Designing a minibinder for a CASTOR ACT domain

A phenylalanine marks this site, its ring projecting from a target β-strand whose backbone is available for pairing. Beside that strand runs a helix with a largely hydrophobic face. The target is a CASTOR ACT domain-containing protein from Carbonactinospora thermoautotrophica, and the binder is a 74-residue miniprotein. All structures and effects on binding described here are computational predictions, and none has been measured.

Target sequence: MRMPPHLHIAVLEPEIAICHLPPDAEPPRPVPGTVIHSVTVTPEEISVVCEAAHAPAGARVERGWRALWIKGPIDFSLVGVLNSILDPLVKAHVPVFAISTFETDYVLVRGADLRAALTALRIAEHTIEPAPASPD

Starting binder: GLTLLKRERYRGIEVYIFRDDDGNYHINVILPDPDDPGKFLAVVHMFLPGASEEEAAEILYELADSLADAWENN

The predicted pose of the binder on its target:
């Protein structure tokens, strides 16, 4: 059993938006070169996470998010790893929106909460590193 | 898209399992903000390539339990 309590986390530069479209809308295509484009379809909506500058027309847009990018291994046993990020943020009452992709994990926090979020993560013994030039 | 397989409210958390057109599973977990309707304390979306439906459910409830425990902290 593996307990990876120490992660390397980068704060990505662009402001991120969480965008809400009706469930029958056409899902938007990613803008080339974007740091994040995630589309989730539910019975009630289409949810798009993207750079705020790329928010689709007609969406209800929640701006003001910052993305934390988790460097390191990506596999299904990562629930324990993801929990090591989410637990300190939830306990600090920092709202979080987490996206686990095939290659990487992203955790979104409000810009207004960024300092509190990073403090909580450092107390949980994670390392905050400079943003990469080009996230994978 | 996604085909809804499970929608449940579990320990105050909204949990979902979906299957995509390639047969891969996705889970959603939403911890609503009890003090602010329409807002959340946590939302997690996971794409789980290679997982069985049973494995996706195990991951879903493990994550939901962890979020519920973190929030309840009492």
């Amino acid at each position: 059993m593996r307990m990876p309590p120490h992660l390397h986390i980068a704060v990505l530069e662009p402001e991120i938006a969480i965008c809400h479209l009706p469930p029958d809308a056409e899902p938007p295509r990613p803008v080339p070169g974007t740091v994040i484009h995630s589309v989730t379809v539910t019975p009630e909506e289409i949810s798009v996470v993207c750079e705020a500058a790329h928010a689709p027309a007609g969406a209800r847009v929640e701006r003001g998010w910052r993305a934390l990018w988790i460097k390191g291994p990506i596999d299904f046993s990562l629930v324990g790893v993801l929990n090591s990020i989410l637990d300190p943020l939830v306990k600090a009452h920092v709202p979080v929106f987490a996206i686990s992709t095939f290659e990487t994990d992203y955790v979104l926090v409000r810009g207004a909460d960024l300092r509190a979020a990073l403090t909580a993560l450092r107390i949980a013994e994670h390392t905050i590193e400079p943003a990469p030039a080009s996230p994978d | 898209g996604l085909t809804l397989l499970k929608r449940e409210r579990y320990r105050g958390i909204e949990v979902y399992i979906f299957r995509d057109d390639d047969g891969n599973y996705h889970i959603n977990v939403i911890l609503p903000d009890p003090d602010d309707p329409g807002k959340f304390l946590a939302v997690v979306h996971m794409f789980l390539p290679g997982a069985s439906e049973e494995e996706a459910a195990e991951i879903l409830y493990e994550l939901a339990d962890s979020l519920a425990d973190a929030w309840e902290n009492n």

That phenylalanine is the target's Phe97. The binder's fourth strand lies alongside it, with Leu41, Val43, His45 and Phe47 making backbone hydrogen bonds to target Val96, Ala98 and Ser100. The binder's helix covers target Val79, Asn83, Leu86 and Val90, while binder Arg7 forms a salt bridge with target Glu44. Every mutation below is in the binder, and each mutant is compared with the incumbent, the best design so far.

His45Ile + Pro49Phe ranks about level with the starting design. Ile45 keeps the strand's backbone bonds and adds contact with target Phe97, while Phe49 meets target Phe102 as the proline did. Extra hydrophobic surface here brings no predicted gain.

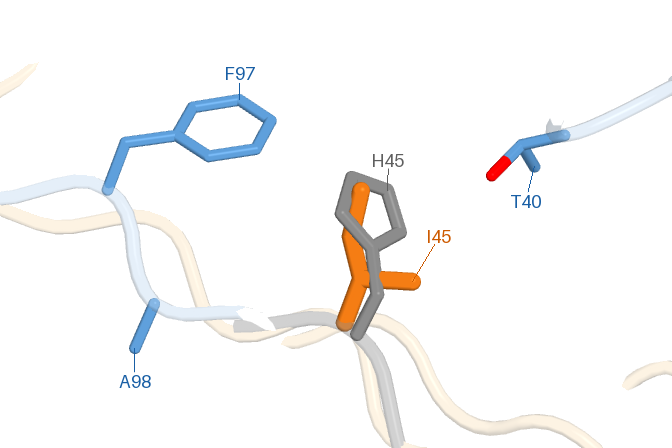
His45Ile beside target Thr40, Phe97 and Ala98, with the old side chain gray, the new one orange and target residues blue. Dashes in these pictures mark polar contacts in a single prediction; some don't hold up in repeat predictions, and the text doesn't count them.

Phe18Tyr + Leu41Phe + Val43Met also leaves the ranking essentially unchanged. In the fourth strand, Phe41 reaches target His93 and Pro95, and Met43 repeats the valine's contacts. In the second strand, Tyr18 gives up target Thr42 and only grazes target Pro43. Gains and losses may cancel.

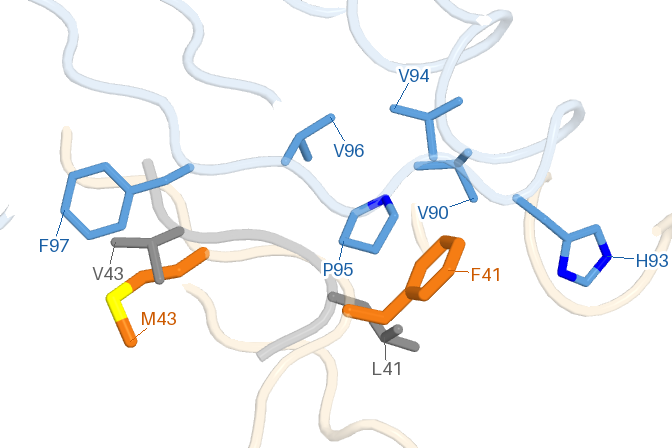
Leu41Phe and Val43Met with target Val90 and His93 through Phe97.

Phe40Arg + Leu41Glu ranks lower. The binder's loop residue Phe40 lay against target Trp65 and Phe97, whereas arginine merely brushes target Pro95. Glu41 keeps its backbone bond, but farther along, binder Phe47 loses its bond to target Ser100. Charged residues probably suit this aromatic patch poorly.

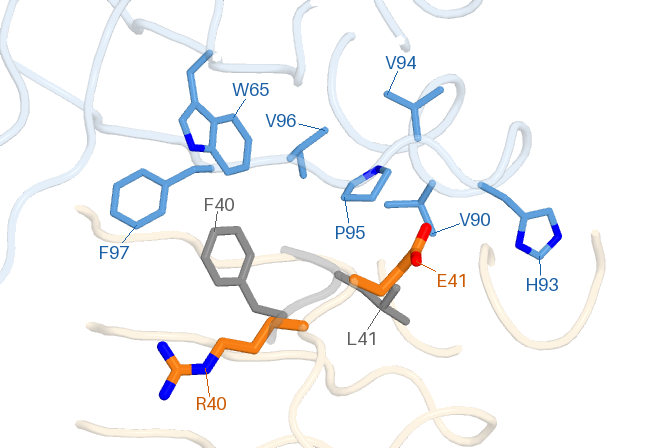
Leu41Glu and Phe40Arg with target Trp65, Val90 and His93 through Phe97.

With Phe18Trp + Leu67Pro, the design ranks far lower, and no reliable bound structure emerges. Phe18 had contacted target Thr42, and Leu67 target Leu86. Proline lacks the amide hydrogen a helix needs and is the likelier culprit, although the tryptophan cannot be cleared.

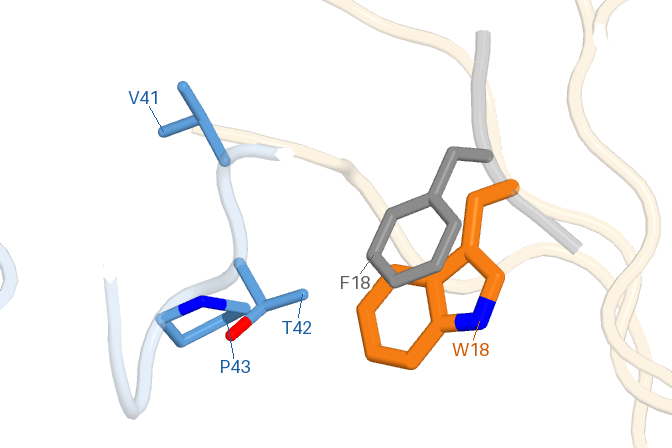
Phe18Trp near target Val41, Thr42 and Pro43.

Ala42Met + Ser66Asp ranks far lower. In the binder's strand, Ala42 only skimmed target Val90 and Val96; methionine presses against both and against Leu86. On the helix, Asp66 still touches target Asn83 but lacks the serine's hydrogen bond, and binder Phe18 loses target Thr42. Crowding, the missing bond or both could be responsible.

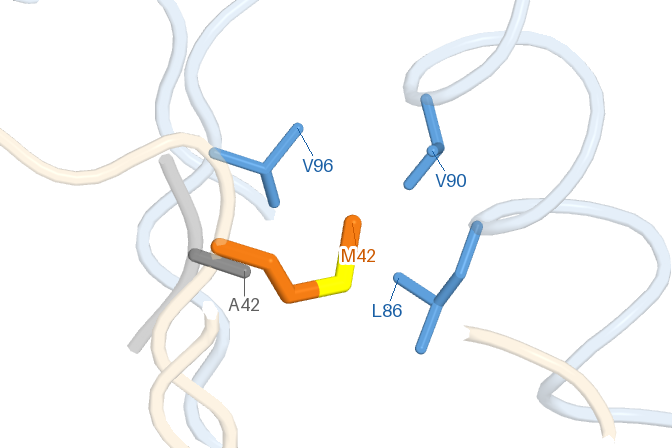
Ala42Met among target Leu86, Val90 and Val96.

Val44Phe + Gly50Arg falls far lower in the ranking. Valine touched target Ala98, and the larger ring also reaches Leu82 and Leu86. Yet the binder's helix residues Glu62, Ala70 and Trp71 lose target Val79, Lys91 and His93, respectively, as though the ring were wedging the helix away. Loop position 50 has no lasting target contact either way, though replacing glycine could strain the backbone.

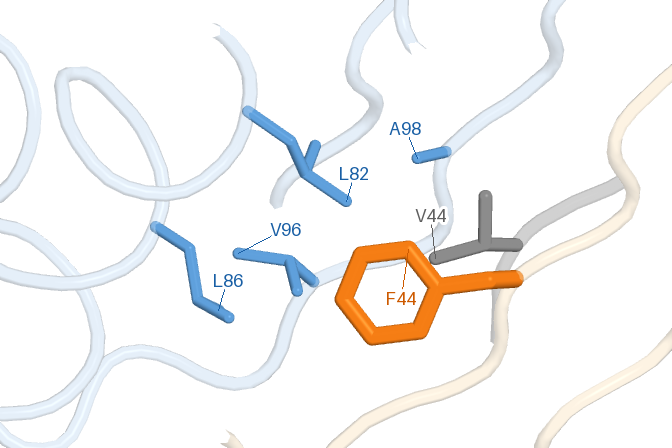
Val44Phe with target Leu82, Leu86, Val96 and Ala98.

Met46His + Ala70Phe ranks far lower and yields no trustworthy complex. The binder's flexible Met46 had rested against target Leu82 and Ser100, and its small Ala70 against target Asp87, Val90 and Lys91. A polar ring in the first spot or a bulky one in the second could plausibly spoil the fit.

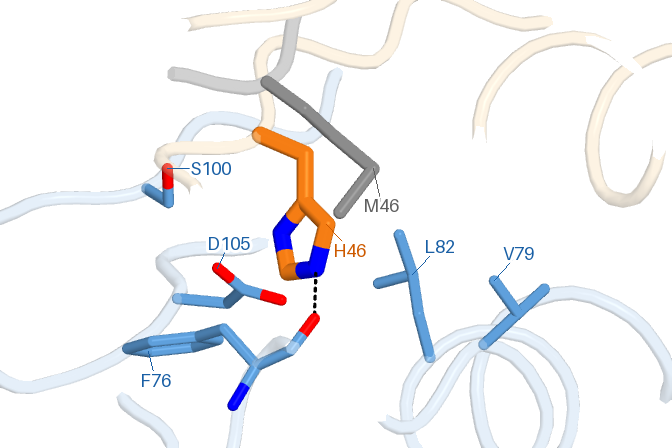
Met46His with target Phe76, Val79, Leu82, Ser100 and Asp105.

Phe18Tyr + Ile30Thr + Ile59Asn ranks higher and becomes the incumbent, so all three mutations carry forward. Tyr18 retains target Thr42, Asn59 on the helix retains target Val79, and position 30 in the third strand stays clear of the target. The new contacts arise elsewhere: binder Val44 reaches target Leu86, and binder Met46 reaches target Val79. The strand may be settling closer, but no single mutation can be credited.

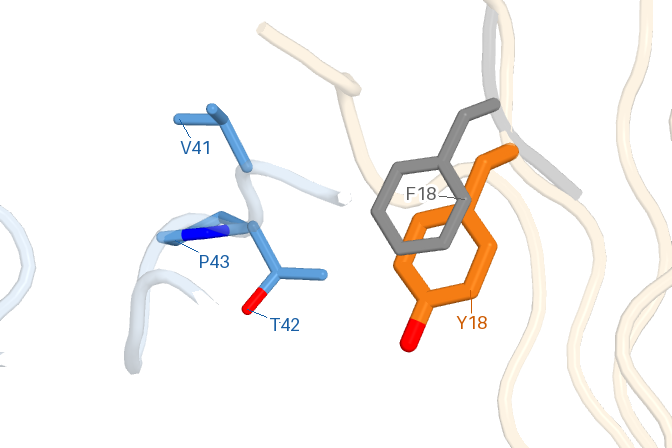
Phe18Tyr beside target Val41, Thr42 and Pro43.

Asn59Asp + Asn74Leu ranks much like the new incumbent. Asp59 still meets target Val79. At the binder's C-terminus, Asn74 both touched and hydrogen-bonded to target His93; leucine keeps the touch, drops the bond and adds target Lys91. Binder Trp71 loses His93, and the exchange appears roughly even.

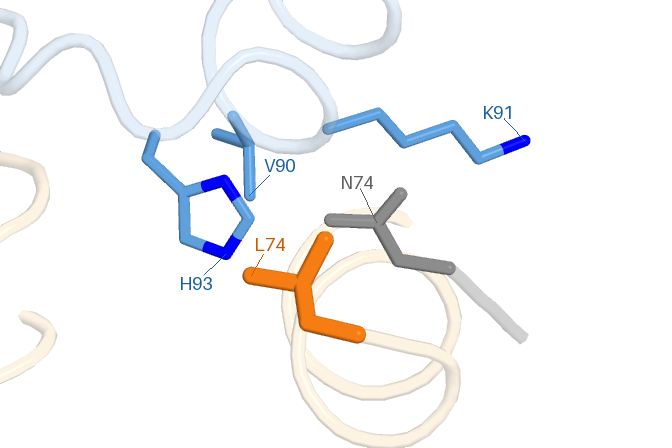
Asn74Leu near target Val90, Lys91 and His93.

Tyr16Lys + His45Asn ranks neither higher nor lower. Position 16, in the second strand, had no consistent target contact, and lysine only approaches target Glu44 without forming a salt bridge. Asn45 preserves the backbone bonds to target Ala98 and Ser100, which many side chains can support.

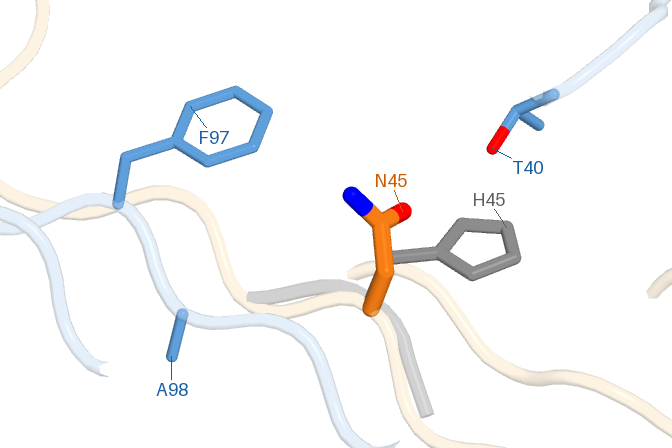
His45Asn beside target Thr40, Phe97 and Ala98.

For Ala42Met + Asn74Asp, the ranking is lower. Met42 turns a glancing contact with target Val96 into firm contact with Val90 and Val96, while Asp74 leaves target His93 for Lys91 and forfeits the hydrogen bond. Both mutants containing Met42 have ranked lower, suggesting limited room there, although each carries another mutation.

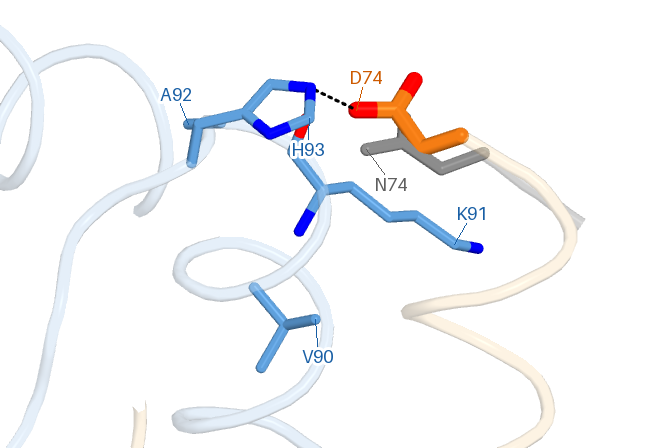
Asn74Asp with target Val90, Lys91, Ala92 and His93.

Leu2Asn + Leu63Ala ranks far lower. In the incumbent, Leu2 of the first strand touches target Val41 and pairs with its backbone; asparagine also touches it and bonds to that backbone. On the helix, shortening Leu63 nearly removes its contact with target Val79, and binder Val44 loses target Leu86. A gap in the hydrophobic packing is a reasonable explanation.

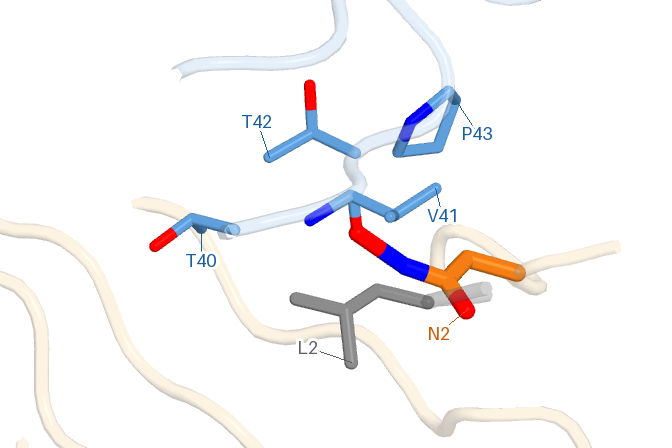
Leu2Asn with target Thr40, Val41, Thr42 and Pro43.

Leu2Trp + Phe40Met + Leu67Glu ends up far lower, with no dependable placement on the target. The original residues contacted target Val41, the Trp65 and Phe97 pair, and Leu86, respectively. Burying a glutamate against Leu86 should be costly, but three simultaneous changes leave the cause open.

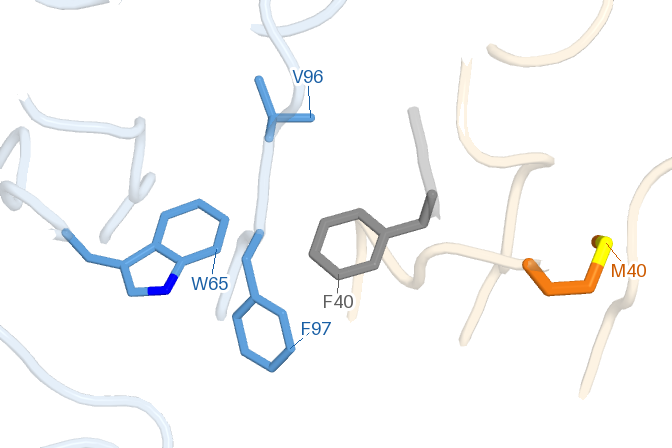
Phe40Met, laid onto the incumbent's pose, with target Trp65, Val96 and Phe97.

Leu2Met + His45Asn ranks on a par with the incumbent. Met2 loses the backbone pairing with target Val41 and lies lightly along Thr40 through Pro43, while Asn45 again maintains its strand bonds. Binder Val44 loses target Leu86 here too, so that loss alone need not lower a design.

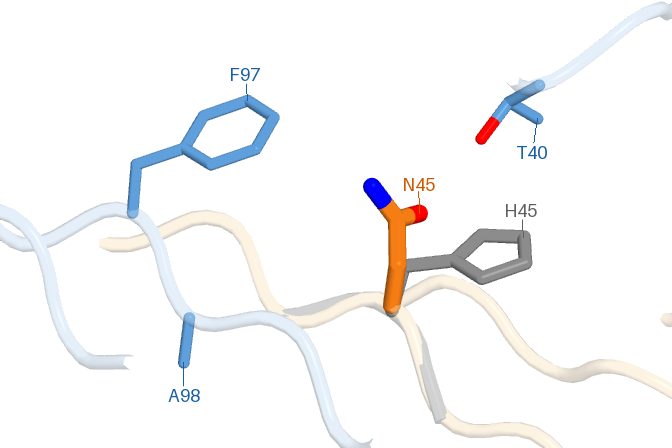
His45Asn with target Thr40, Phe97 and Ala98.

Leu41Phe + Glu62Pro + Leu63Val ranks lower. Phe41 keeps its backbone bond and spreads over target Val90, His93, Val94 and Pro95, and both new helix residues still meet target Val79. However, binder Val44, Met46 and Trp71 lose target Leu86, Val79 and His93, respectively. Phe41 was tolerated earlier, so suspicion falls on proline and β-branched valine, both poor helix formers.

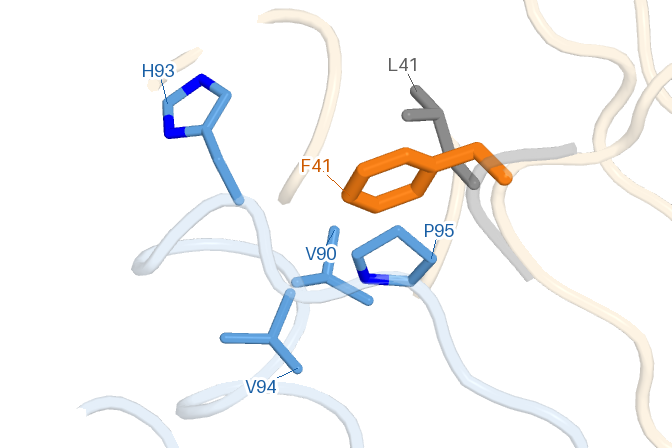
Leu41Phe against target Val90, His93, Val94 and Pro95.

Val43Asn + His45Asn ranks higher, and both mutations enter the incumbent. Asn43 keeps the valine's backbone bonds and its contact with target Phe97. Asn45 adds a hydrogen bond to the backbone of target Ala98, the kind of partner a side-chain amide suits. Binder Phe40 gains target Val96, and binder Pro49 gains target Phe76. Since Asn45 brought no gain in two earlier mutants, the benefit probably depends on Asn43 or on the pair.

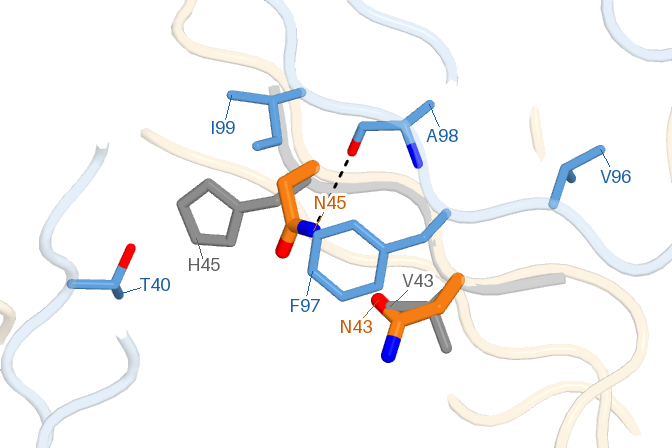
His45Asn and Val43Asn with target Thr40 and Val96 through Ile99.

Asn43Ser + Asn45Thr ranks lower than this incumbent. The strand pairing and the contact with target Phe97 survive, but the extra bond to target Ala98 disappears, along with the contacts just gained by binder Phe40 and Pro49. Polarity alone seems insufficient; shorter hydroxyl side chains may lack the amide's reach and geometry.

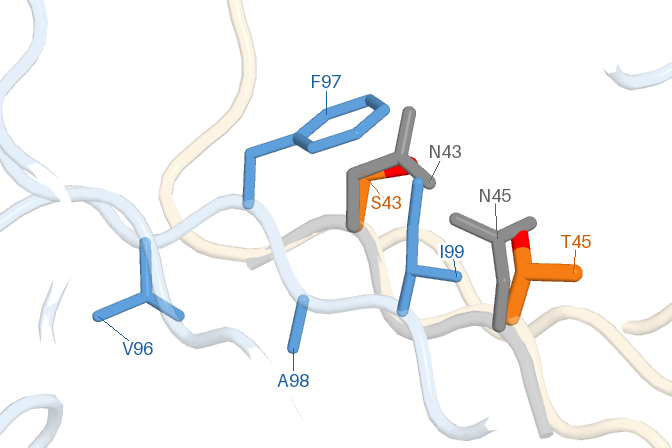
Asn43Ser and Asn45Thr alongside target Val96 through Ile99.

Leu2Met + Asn74Ser ranks higher and takes over as incumbent. Met2 here keeps the backbone pairing with target Val41. Ser74 retains the hydrogen bond to target His93 and the contact with Lys91, though it no longer nestles against the histidine. Binder Met46 gains target Leu78, while binder Pro49 and Leu63 lose target Phe76 and Val79. These mixed changes do not clearly explain the improvement.

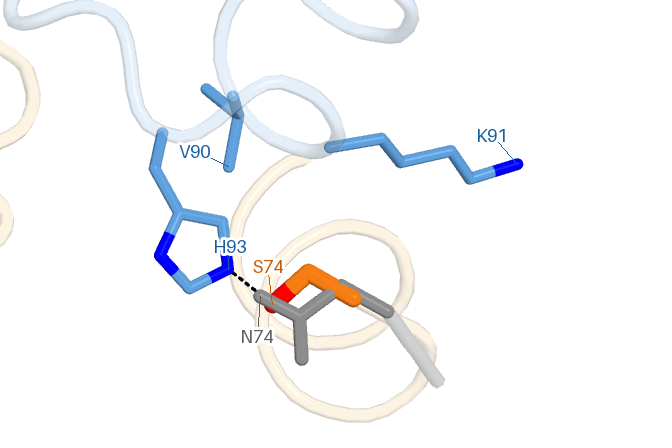
Asn74Ser near target Val90, Lys91 and His93.

That design is the best overall. It carries Leu2Met + Phe18Tyr + Ile30Thr + Val43Asn + His45Asn + Ile59Asn + Asn74Ser, ranks far higher than the start, and has a confidently predicted interface.

Final binder: GMTLLKRERYRGIEVYIYRDDDGNYHINVTLPDPDDPGKFLANVNMFLPGASEEEAAENLYELADSLADAWENS

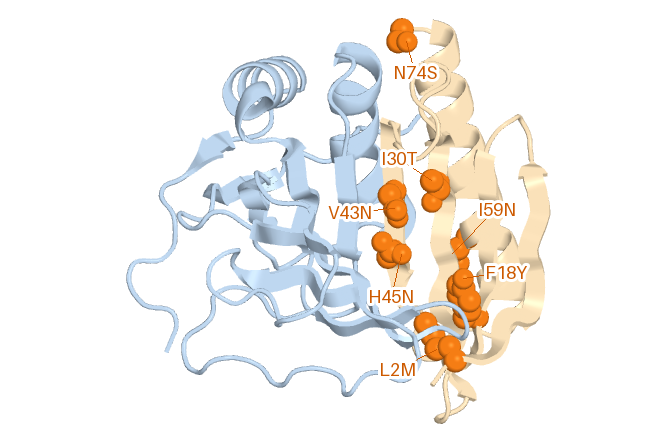
The final complex, with the target pale blue, the binder pale orange and side chains that differ from the start as orange spheres.

The predictions favor a binder whose strand pairs with target Val96, Ala98 and Ser100 through positions 41, 43, 45 and 47, with asparagines together at 43 and 45. Between these, they favor a small Ala42, a modest Val44 and a flexible, hydrophobic Met46 facing the target's helix. Binder Phe40 supplies an aromatic partner for target Trp65 and Phe97. On the binder's helix, the favored designs keep leucines at 63 and 67, Ser66 bonded to target Asn83, and a compact Ala70 beside Trp71 at target Val90. At the margins, they keep the Arg7 salt bridge to target Glu44, an aromatic residue at 18 against target Thr42, and a small polar residue at 74 bonded to target His93.

The changes to avoid, inferred from mutants that combine several mutations, are proline in the binder's helix, charge at 40, 41, 66 or 67, histidine at 46, a shortened side chain at 63, and added bulk at 42, 44 or 70. On this target, the predictions favor a close fit of strand and helix over larger side chains that simply touch more surface.